User: The target is a Cro/C1-type HTH DNA-binding domain-containing protein from Paenibacillus.

Target sequence: MLKIKIKLKEAMKSRGITQMQLKEMSGVRQAAISELCRNDRVEVNLHMLEKISDALNISDISELLQFEEDKKDSL

Starting antibody Fv, with VH and VL each numbered sequentially: VH: EVQLVQSGAEVKKPGESLKISCKGSGYSFDNNYVGWVRQMPGKGLEWMGMIAPNTGFTRYSPSFQGQVTISADKSITTAYLQWSSLKASDTAMYYCARVIYYKRSWTLDPWGQGTLVTVSS VL: DIVMTQTPLSSPVTLGQPASISCRSSQSLRPSEDNNKLSWLQQRPGQPPRLLIYKGSNRFSGVPDRFSGSGAGTDFTLKISRVEAEDVGVYYCMQTLRYPFTFGGGTKVEIK

Structure prediction before any mutation:
Amino acid sequence: MLKIKIKLKEAMKSRGITQMQLKEMSGVRQAAISELCRNDRVEVNLHMLEKISDALNISDISELLQFEEDKKDSL
Amino acid sequence: EVQLVQSGAEVKKPGESLKISCKGSGYSFDNNYVGWVRQMPGKGLEWMGMIAPNTGFTRYSPSFQGQVTISADKSITTAYLQWSSLKASDTAMYYCARVIYYKRSWTLDPWGQGTLVTVSS
Amino acid sequence: DIVMTQTPLSSPVTLGQPASISCRSSQSLRPSEDNNKLSWLQQRPGQPPRLLIYKGSNRFSGVPDRFSGSGAGTDFTLKISRVEAEDVGVYYCMQTLRYPFTFGGGTKVEIK
């Protein structure tokens, strides 16, 4: 089964933006940003993702949300 | 006062290398992108790319990818635009600008005064 | 890339009269709210560009109130209510919705 992964850490790294900068730009709480970066959440607020995407100049949601396997399948 | 001060005008021959500079002051240089914009003689503005000085992250416009190198030295609050081999078509005015996220919009403010680069035989 | 088209290319204006500059984008610049990712820049002769308007209609700090921006989505207008001699120059629209950032071709405002 494919799992949904949040790619916020990667999106921030590829833009040179820190968690503190993203907090200031998006208005999203730092704790929520940290949790998203660690993939510690199974529920996400759509408005939160919209604020983050606006601040990071993201227009393709696949940059933030992707299907990924936790480990390589073996047969 | 927030300022970007660019290096002086350059006159070069095709095939020569060049590195021009943009020094920021009066703001947190590390926390803001520096963008580069070309203006060819009598023409409009063209986005070249930008750098995040705190991480060294660079992002180029596709038409400039591989044509120039953008870099920064945050210890002296300076960004650079560099060519390894200039062409006559590189003759232009080059501006740096601070790229900021202001009131939920990316904007460019302030701009440097410009560096005129002339490449001729 | 988002294409930005400005009209007219040149706008000769009598001193004290209004000027109107149009900018059209190939894609909507209004992603999810009334937050248009469109700026207007002014470049006076021999000077670098400067920011006039952000988010389509918001005047930047220190910009005279004779400058106003309007429009949404794909169609934007910059108006100068009463052109002064210091308003001579080239005006550019710029989008920052999608990388790479792109500019309109410019509109030259001049006194006739």

Advisor: All structures and outcomes here are computed predictions, with no experimental check.

User: What does VH N54G in CDR-H2 do?

Advisor: VH Asn54 only grazes the target's Gly16, Thr18 and Gln21. The mutant ranks about level with the starting design, which remains the baseline. Glycine makes no consistent contact, which suggests that the asparagine contributes little in this setting.

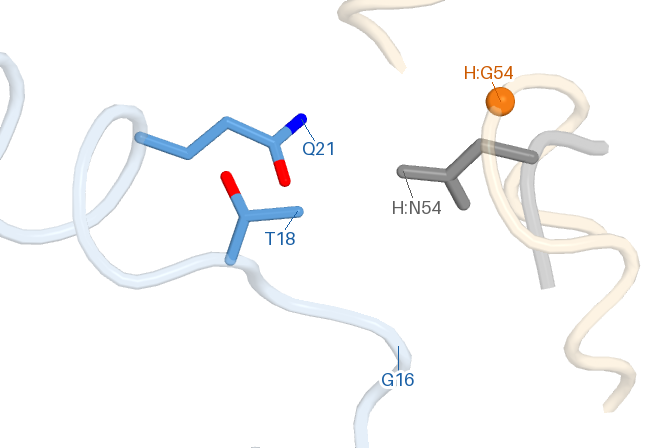
VH N54G beside target Gly16, Thr18 and Gln21, with the old side chain gray, the new residue orange and the target blue. Dashes in these pictures mark polar contacts in a single prediction; the text follows the consensus of the predictions, so the two can differ.

User: And VL L97V in CDR-L3?

Advisor: VL Leu97 hydrogen-bonds through its backbone to target Asn57. The ranking is essentially unchanged, so leucine stays. The mutant's placement is too uncertain to describe its contacts, though a backbone bond need not depend on a particular side chain.

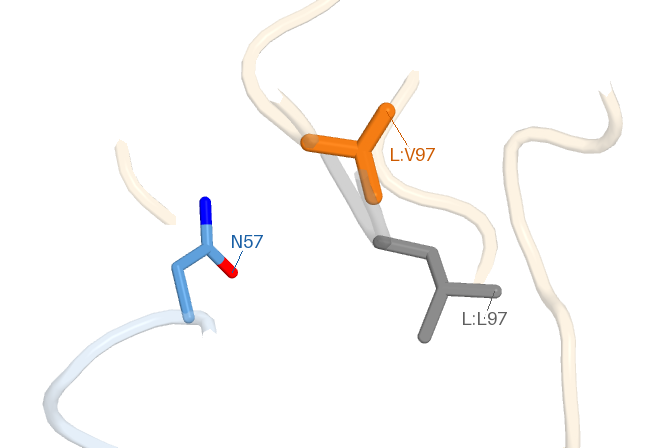
VL L97V with target Asn57.

User: How about VH R104K in CDR-H3?

Advisor: VH Arg104 brushes against target Asp54. This mutant also ranks about the same and is set aside. No reliable binding geometry emerges, but exchanging one long, positive side chain for another plausibly changes little.

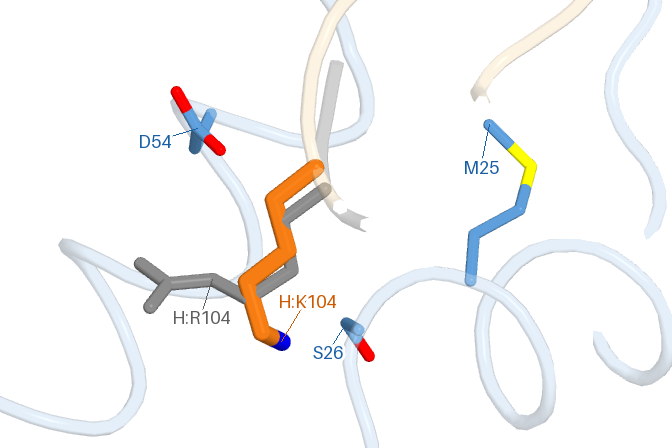
VH R104K with target Met25, Ser26 and Asp54.

User: What happens with VL F101Y in CDR-L3?

Advisor: VL Phe101 makes only marginal contact with target Asn57. The replacement is predicted to stabilize the complex, and the mutant becomes the baseline. Tyrosine hydrogen-bonds to Asn57, while VL Leu97 now rests against target Ser59. The added hydroxyl is the likely reason: it gives this polar loop residue a partner while preserving the aromatic ring.

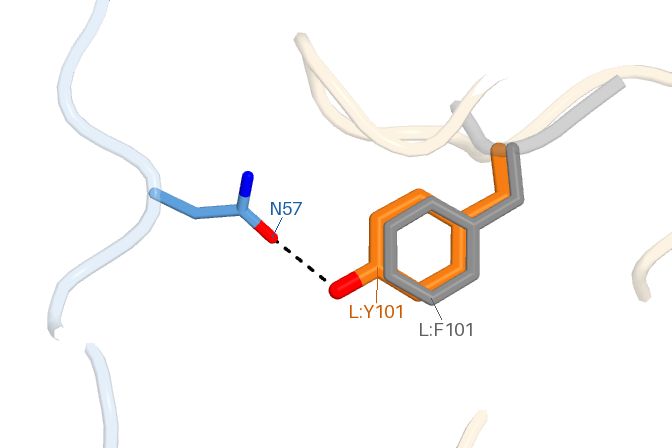
VL F101Y with target Asn57.

User: What about VH W106Y in CDR-H3?

Advisor: VH Trp106 lies against target Met25, Ala55 and Asn57 and hydrogen-bonds to the Ala55 backbone. The mutant ranks on a par with the baseline, so tryptophan is retained. Tyrosine keeps that bond and the packing with Ala55 and Asn57, but loses Met25, and VH Tyr101 gives up its own bond to the Ala55 backbone. A smaller aromatic with a hydrogen-bond donor apparently does most of the same job.

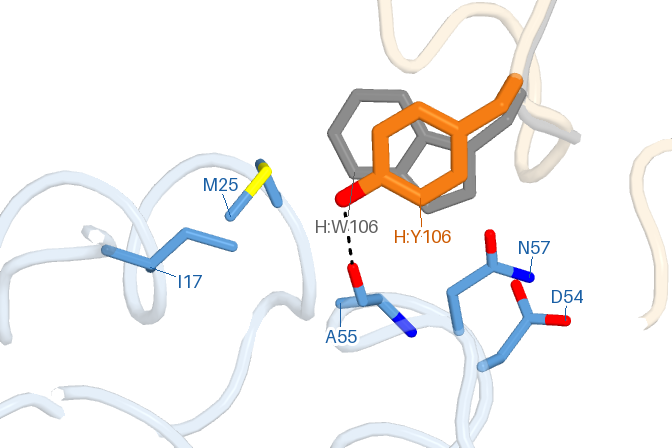
VH W106Y with target Ile17, Met25, Asp54, Ala55 and Asn57.

User: How does VH Y33F/Y101P/R104N fare?

Advisor: VH Tyr33, in CDR-H1, bonds to the target's Arg15 backbone and contacts its Ile17. VH Tyr101, in CDR-H3, covers target Met25, Asp54 and Ala55, with hydrogen bonds to Asp54 and the Ala55 backbone. VH Arg104 just reaches Asp54.

The mutant ranks far worse and cannot be placed confidently on the target. It loses hydroxyls, an aromatic ring and a charge, and proline may distort the loop, but the blame cannot be divided among the replacements.

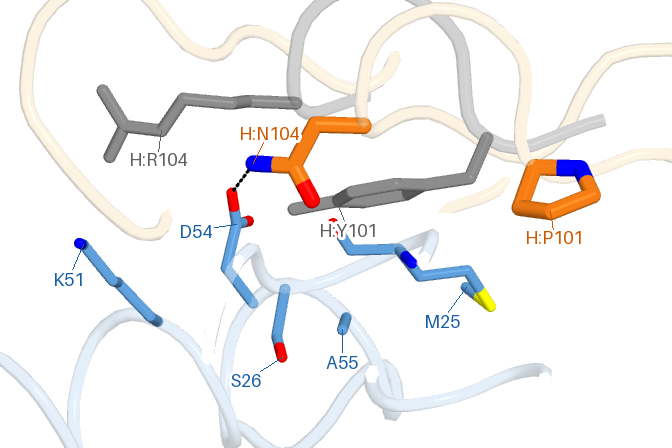
VH Y101P/R104N with target Met25, Ser26, Lys51, Asp54 and Ala55.

User: And VH Y101S on its own?

Advisor: This removes the ring lying across target Met25, Asp54 and Ala55. It is predicted to destabilize the complex greatly, and the resulting contacts are uncertain. Serine has a hydroxyl too, but is probably too short to span these helical residues or to put that group where tyrosine does.

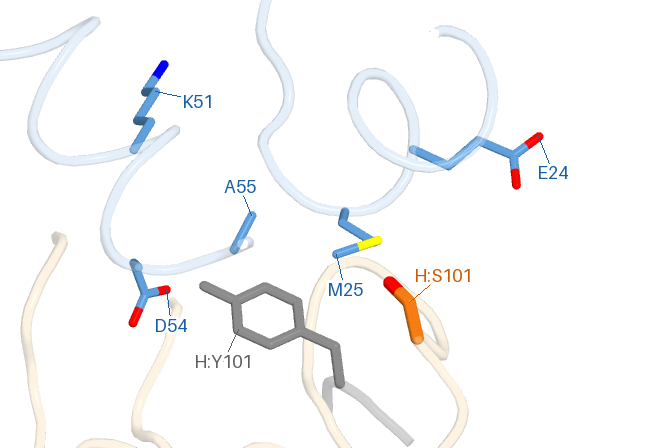
VH Y101S with target Glu24, Met25, Lys51, Asp54 and Ala55.

User: What does VH W106S do?

Advisor: The baseline tryptophan touches target Met25, Ala55 and Asn57 and bonds to the Ala55 backbone. With serine, the design ranks far worse and has no dependable bound arrangement. Since tyrosine is tolerated here, the position seems to need a broad side chain, such as an aromatic, to cover the target surface.

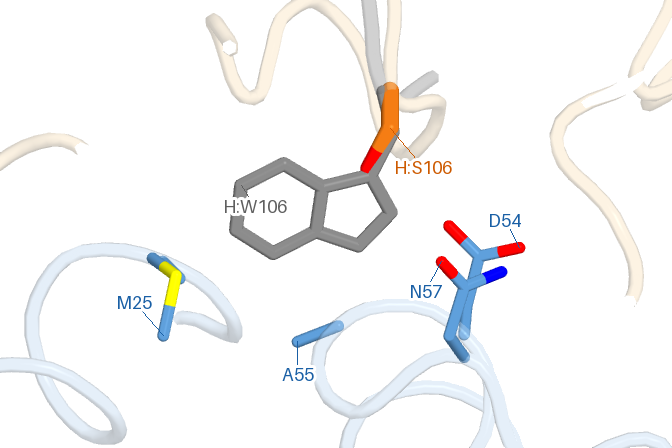
VH W106S superimposed on the baseline pose, with target Met25, Asp54, Ala55 and Asn57.

User: What about VH Y101T/W106S together with VL Y101T?

Advisor: The two VH aromatics between them cover target Met25, Asp54, Ala55 and Asn57, and VL Tyr101 hydrogen-bonds to Asn57. The combination ranks far worse, with its position on the target unresolved. Small polar residues probably cannot fill the space these rings leave. VH W106S is very damaging alone, so this says little about either threonine.

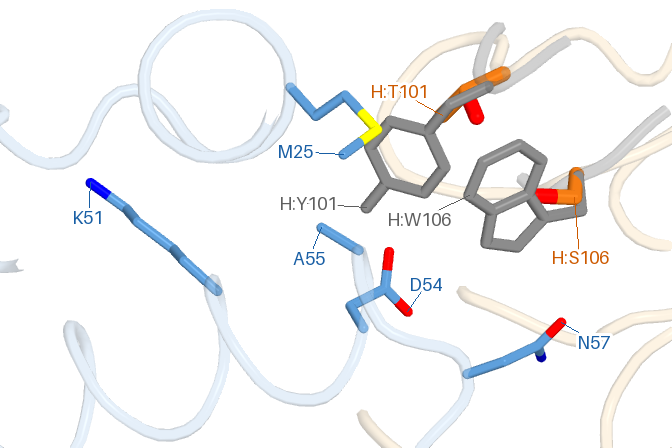
VH Y101T/W106S superimposed on the baseline pose, with target Met25, Lys51, Asp54, Ala55 and Asn57.

User: How does VH R104E compare?

Advisor: VH Arg104 still has only a glancing contact with target Asp54. Reversing its charge is predicted to stabilize the complex greatly, and this mutant becomes the baseline, carrying VL F101Y with it.

Glutamate likewise hardly touches Asp54, but the binder shifts on the target. In CDR-H2, VH Asn54 trades a hydrogen bond to target Gln21 for one to the Gly16 backbone, and VH Thr55 settles against target Ser14 and bonds to its backbone. VH Tyr33 loses its bond to target Arg15 and its packing with Ile17. The benefit may come from this new seating, since the glutamate's own contacts do not explain it.

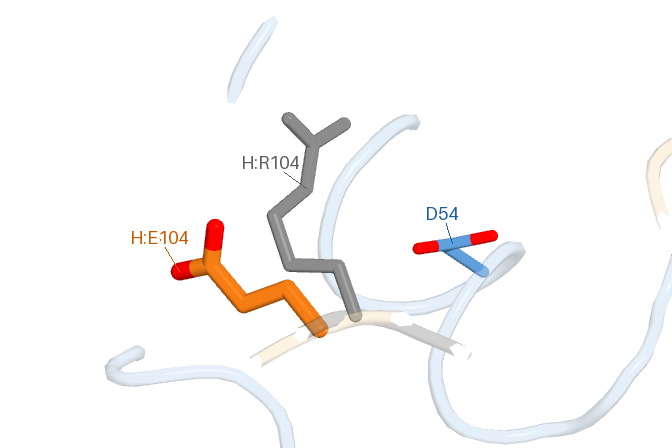
VH R104E with target Asp54.

User: From that baseline, what does VH Y101G do?

Advisor: VH Tyr101 still sits on target Met25, Asp54 and Ala55 and hydrogen-bonds to Asp54. The glycine mutant ranks far worse, and its contacts cannot be assigned with confidence. Removing the side chain presumably leaves that patch uncovered and may also loosen CDR-H3.

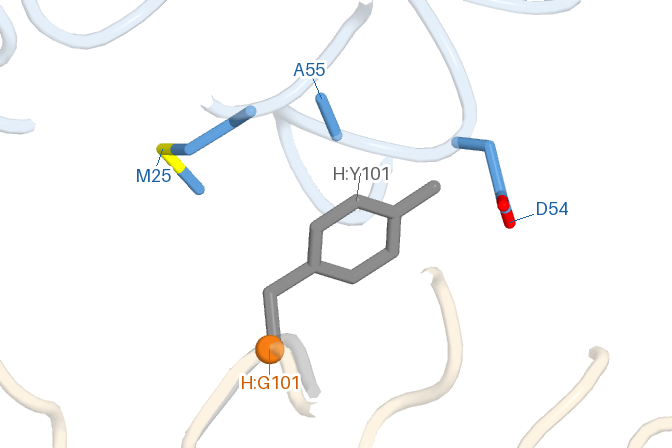
VH Y101G superimposed on the baseline pose, with target Met25, Asp54 and Ala55.

User: And VH Y101L?

Advisor: The same tyrosine is replaced, with its packing and its bond to target Asp54. Leucine is predicted to destabilize the complex severely, and no trustworthy placement emerges. Hydrophobicity alone appears insufficient, as leucine offers neither a flat ring nor a side-chain hydrogen-bond donor.

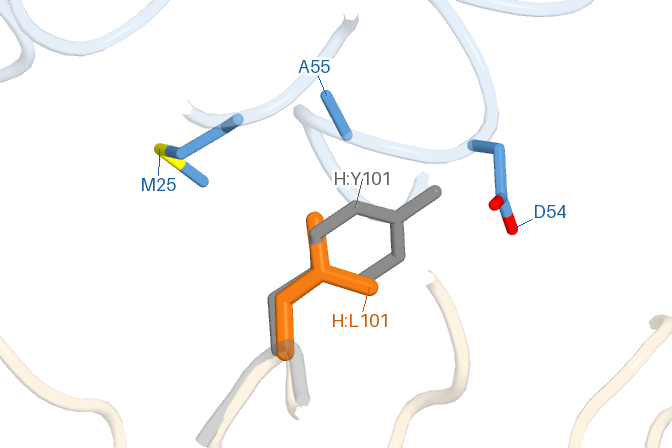
VH Y101L with target Met25, Asp54 and Ala55.

User: What about VH Y101R?

Advisor: Here a positive residue replaces the ring over target Met25, Asp54 and Ala55. The mutant ranks far worse, so tyrosine stays.

Arginine nevertheless packs against the same residues, forms a salt bridge with Asp54 and hydrogen-bonds to the Met25 and Asp54 backbones. VH Trp106 also gains packing with target Ala55. These contacts do not account for the drop. One possibility is that immobilizing a flexible side chain and stripping water from its charge cost more than the new bonds repay.

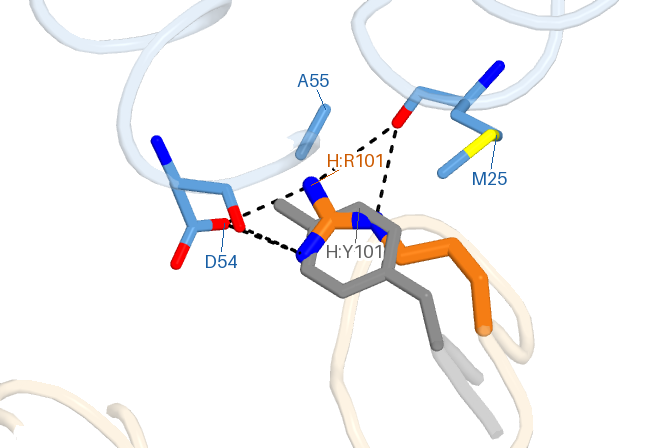
VH Y101R with target Met25, Asp54 and Ala55.

User: How does VH Y33N/R59M/Y101R do?

Advisor: VH Tyr33 now only skims target Arg15 and Leu56. VH Arg59, in CDR-H2, hydrogen-bonds to the side chain and backbone of target Asn57, while lying near the similarly charged Arg15. VH Tyr101 covers its usual patch around target Asp54.

This mutant ranks far worse, and its binding geometry is unclear. Methionine would remove a possible repulsion but also the arginine's hydrogen-bond donors. Because VH Y101R alone causes a large drop, the effects of the other replacements remain unknown.

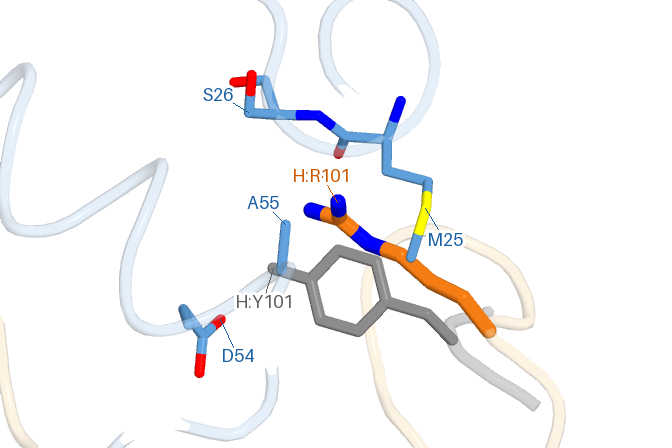
VH Y101R superimposed on the baseline pose, with target Met25, Ser26, Asp54 and Ala55.

User: What happens with VH Y33W plus VL P31F/Y99T?

Advisor: VH Tyr33 lightly touches target Arg15 and Leu56. VL Pro31, in CDR-L1, has no persistent contact, and VL Tyr99, in CDR-L3, grazes target Asn57 and Ser59. The mutant ranks better, and all three replacements enter the baseline.

VL Phe31 now packs against target Glu50 and Asp54, whereas VH Trp33 and VL Thr99 remain peripheral. VH Thr55 gains packing with target Arg15. Meanwhile, VH Trp106 loses its packing with target Met25, and the bonds from VH Asn54 and VL Arg98 to the target backbone, at Gly16 and Ser59 respectively, disappear. The phenylalanine may help by covering the carbon portions of acidic side chains a helical turn apart, but no mutant isolates its contribution.

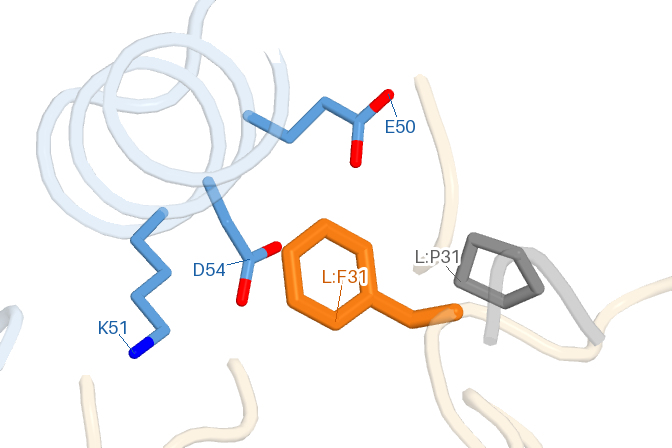
VL P31F with target Glu50, Lys51 and Asp54.

User: What does VH Y101R do in this background?

Advisor: VH Tyr101 retains its packing with target Met25, Asp54 and Ala55 and its bond to Asp54. The mutant ranks worse, a smaller setback than before, and is not kept.

Arginine covers the same patch, pairs with the charge of Asp54 and bonds to the Met25 backbone. VH Trp33 and Met50 gain packing with target Arg15 and Asn57 respectively, and VH Asn54 regains its bond to target Gly16, but VH Arg59 loses its bond to the Asn57 side chain. That loss may contribute, though a preference for the rigid, neutral tyrosine would fit both backgrounds.

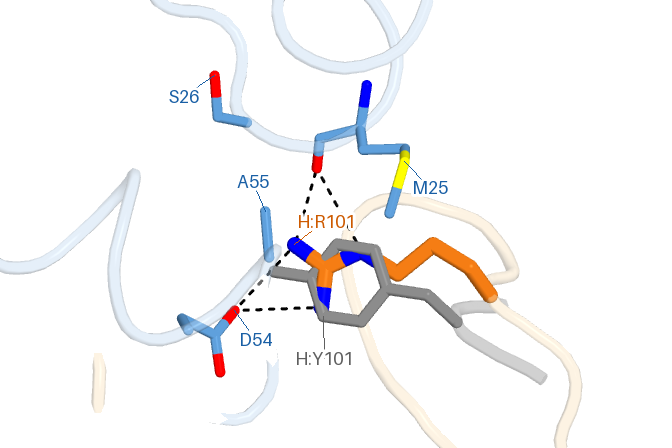
VH Y101R with target Met25, Ser26, Asp54 and Ala55.

User: And VL K37Y in CDR-L1?

Advisor: VL Lys37 forms a salt bridge with target Asp54. The replacement is predicted to destabilize the complex, so lysine stays. Tyrosine rests against Asp54 and hydrogen-bonds to it, and VH Asn54 recovers its bond to the target's Gly16 backbone. A neutral donor probably compensates less well for an acidic group already flanked by aromatic rings.

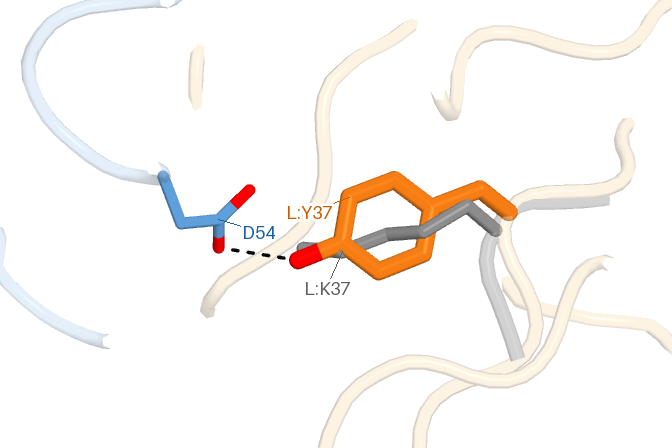
VL K37Y with target Asp54.

User: Which design is best overall?

Advisor: The best carries VH Y33W/R104E and VL P31F/Y99T/F101Y. It ranks far better than the start, and its interface is predicted with confidence.

Its sequence is: VH: EVQLVQSGAEVKKPGESLKISCKGSGYSFDNNWVGWVRQMPGKGLEWMGMIAPNTGFTRYSPSFQGQVTISADKSITTAYLQWSSLKASDTAMYYCARVIYYKESWTLDPWGQGTLVTVSS VL: DIVMTQTPLSSPVTLGQPASISCRSSQSLRFSEDNNKLSWLQQRPGQPPRLLIYKGSNRFSGVPDRFSGSGAGTDFTLKISRVEAEDVGVYYCMQTLRTPYTFGGGTKVEIK

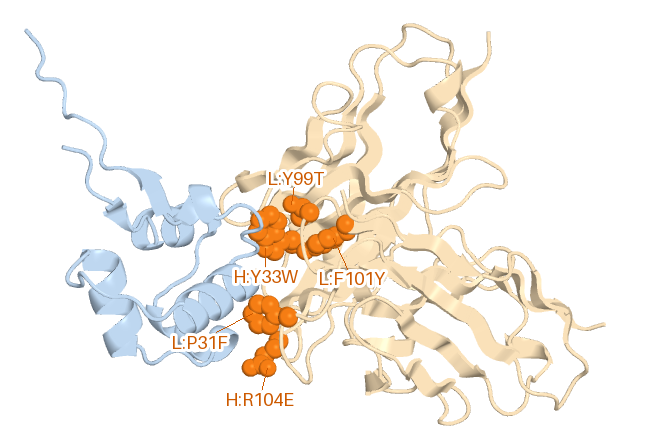
The whole final complex, with the target pale blue, the binder pale orange and the side chains that differ from the start as orange spheres.

User: What does this target want from a binder?

Advisor: The predictions favor aromatic cover over the target's Met25, Asp54, Ala55 and Asn57, with well-placed polar partners. That means tyrosine at VH 101, and tryptophan or tyrosine at VH 106. Target Asp54 is best served by a positive partner at VL Lys37, and target Asn57 by the hydroxyl of VL Tyr101. VH Arg59 also bonds to Asn57, while VH Thr55 and Phe57 cover target Ser14 and Arg15, though none of these is varied alone.

Glutamate is favored over arginine at VH 104, possibly through the way the binder sits. VL Phe31 extends the packing to target Glu50, but is supported only together with VH Trp33 and VL Thr99.

The predictions argue against serine at VH 106, tyrosine at VL 37, and small residues, leucine or arginine at VH 101, even when arginine's modelled contacts look richer than tyrosine's.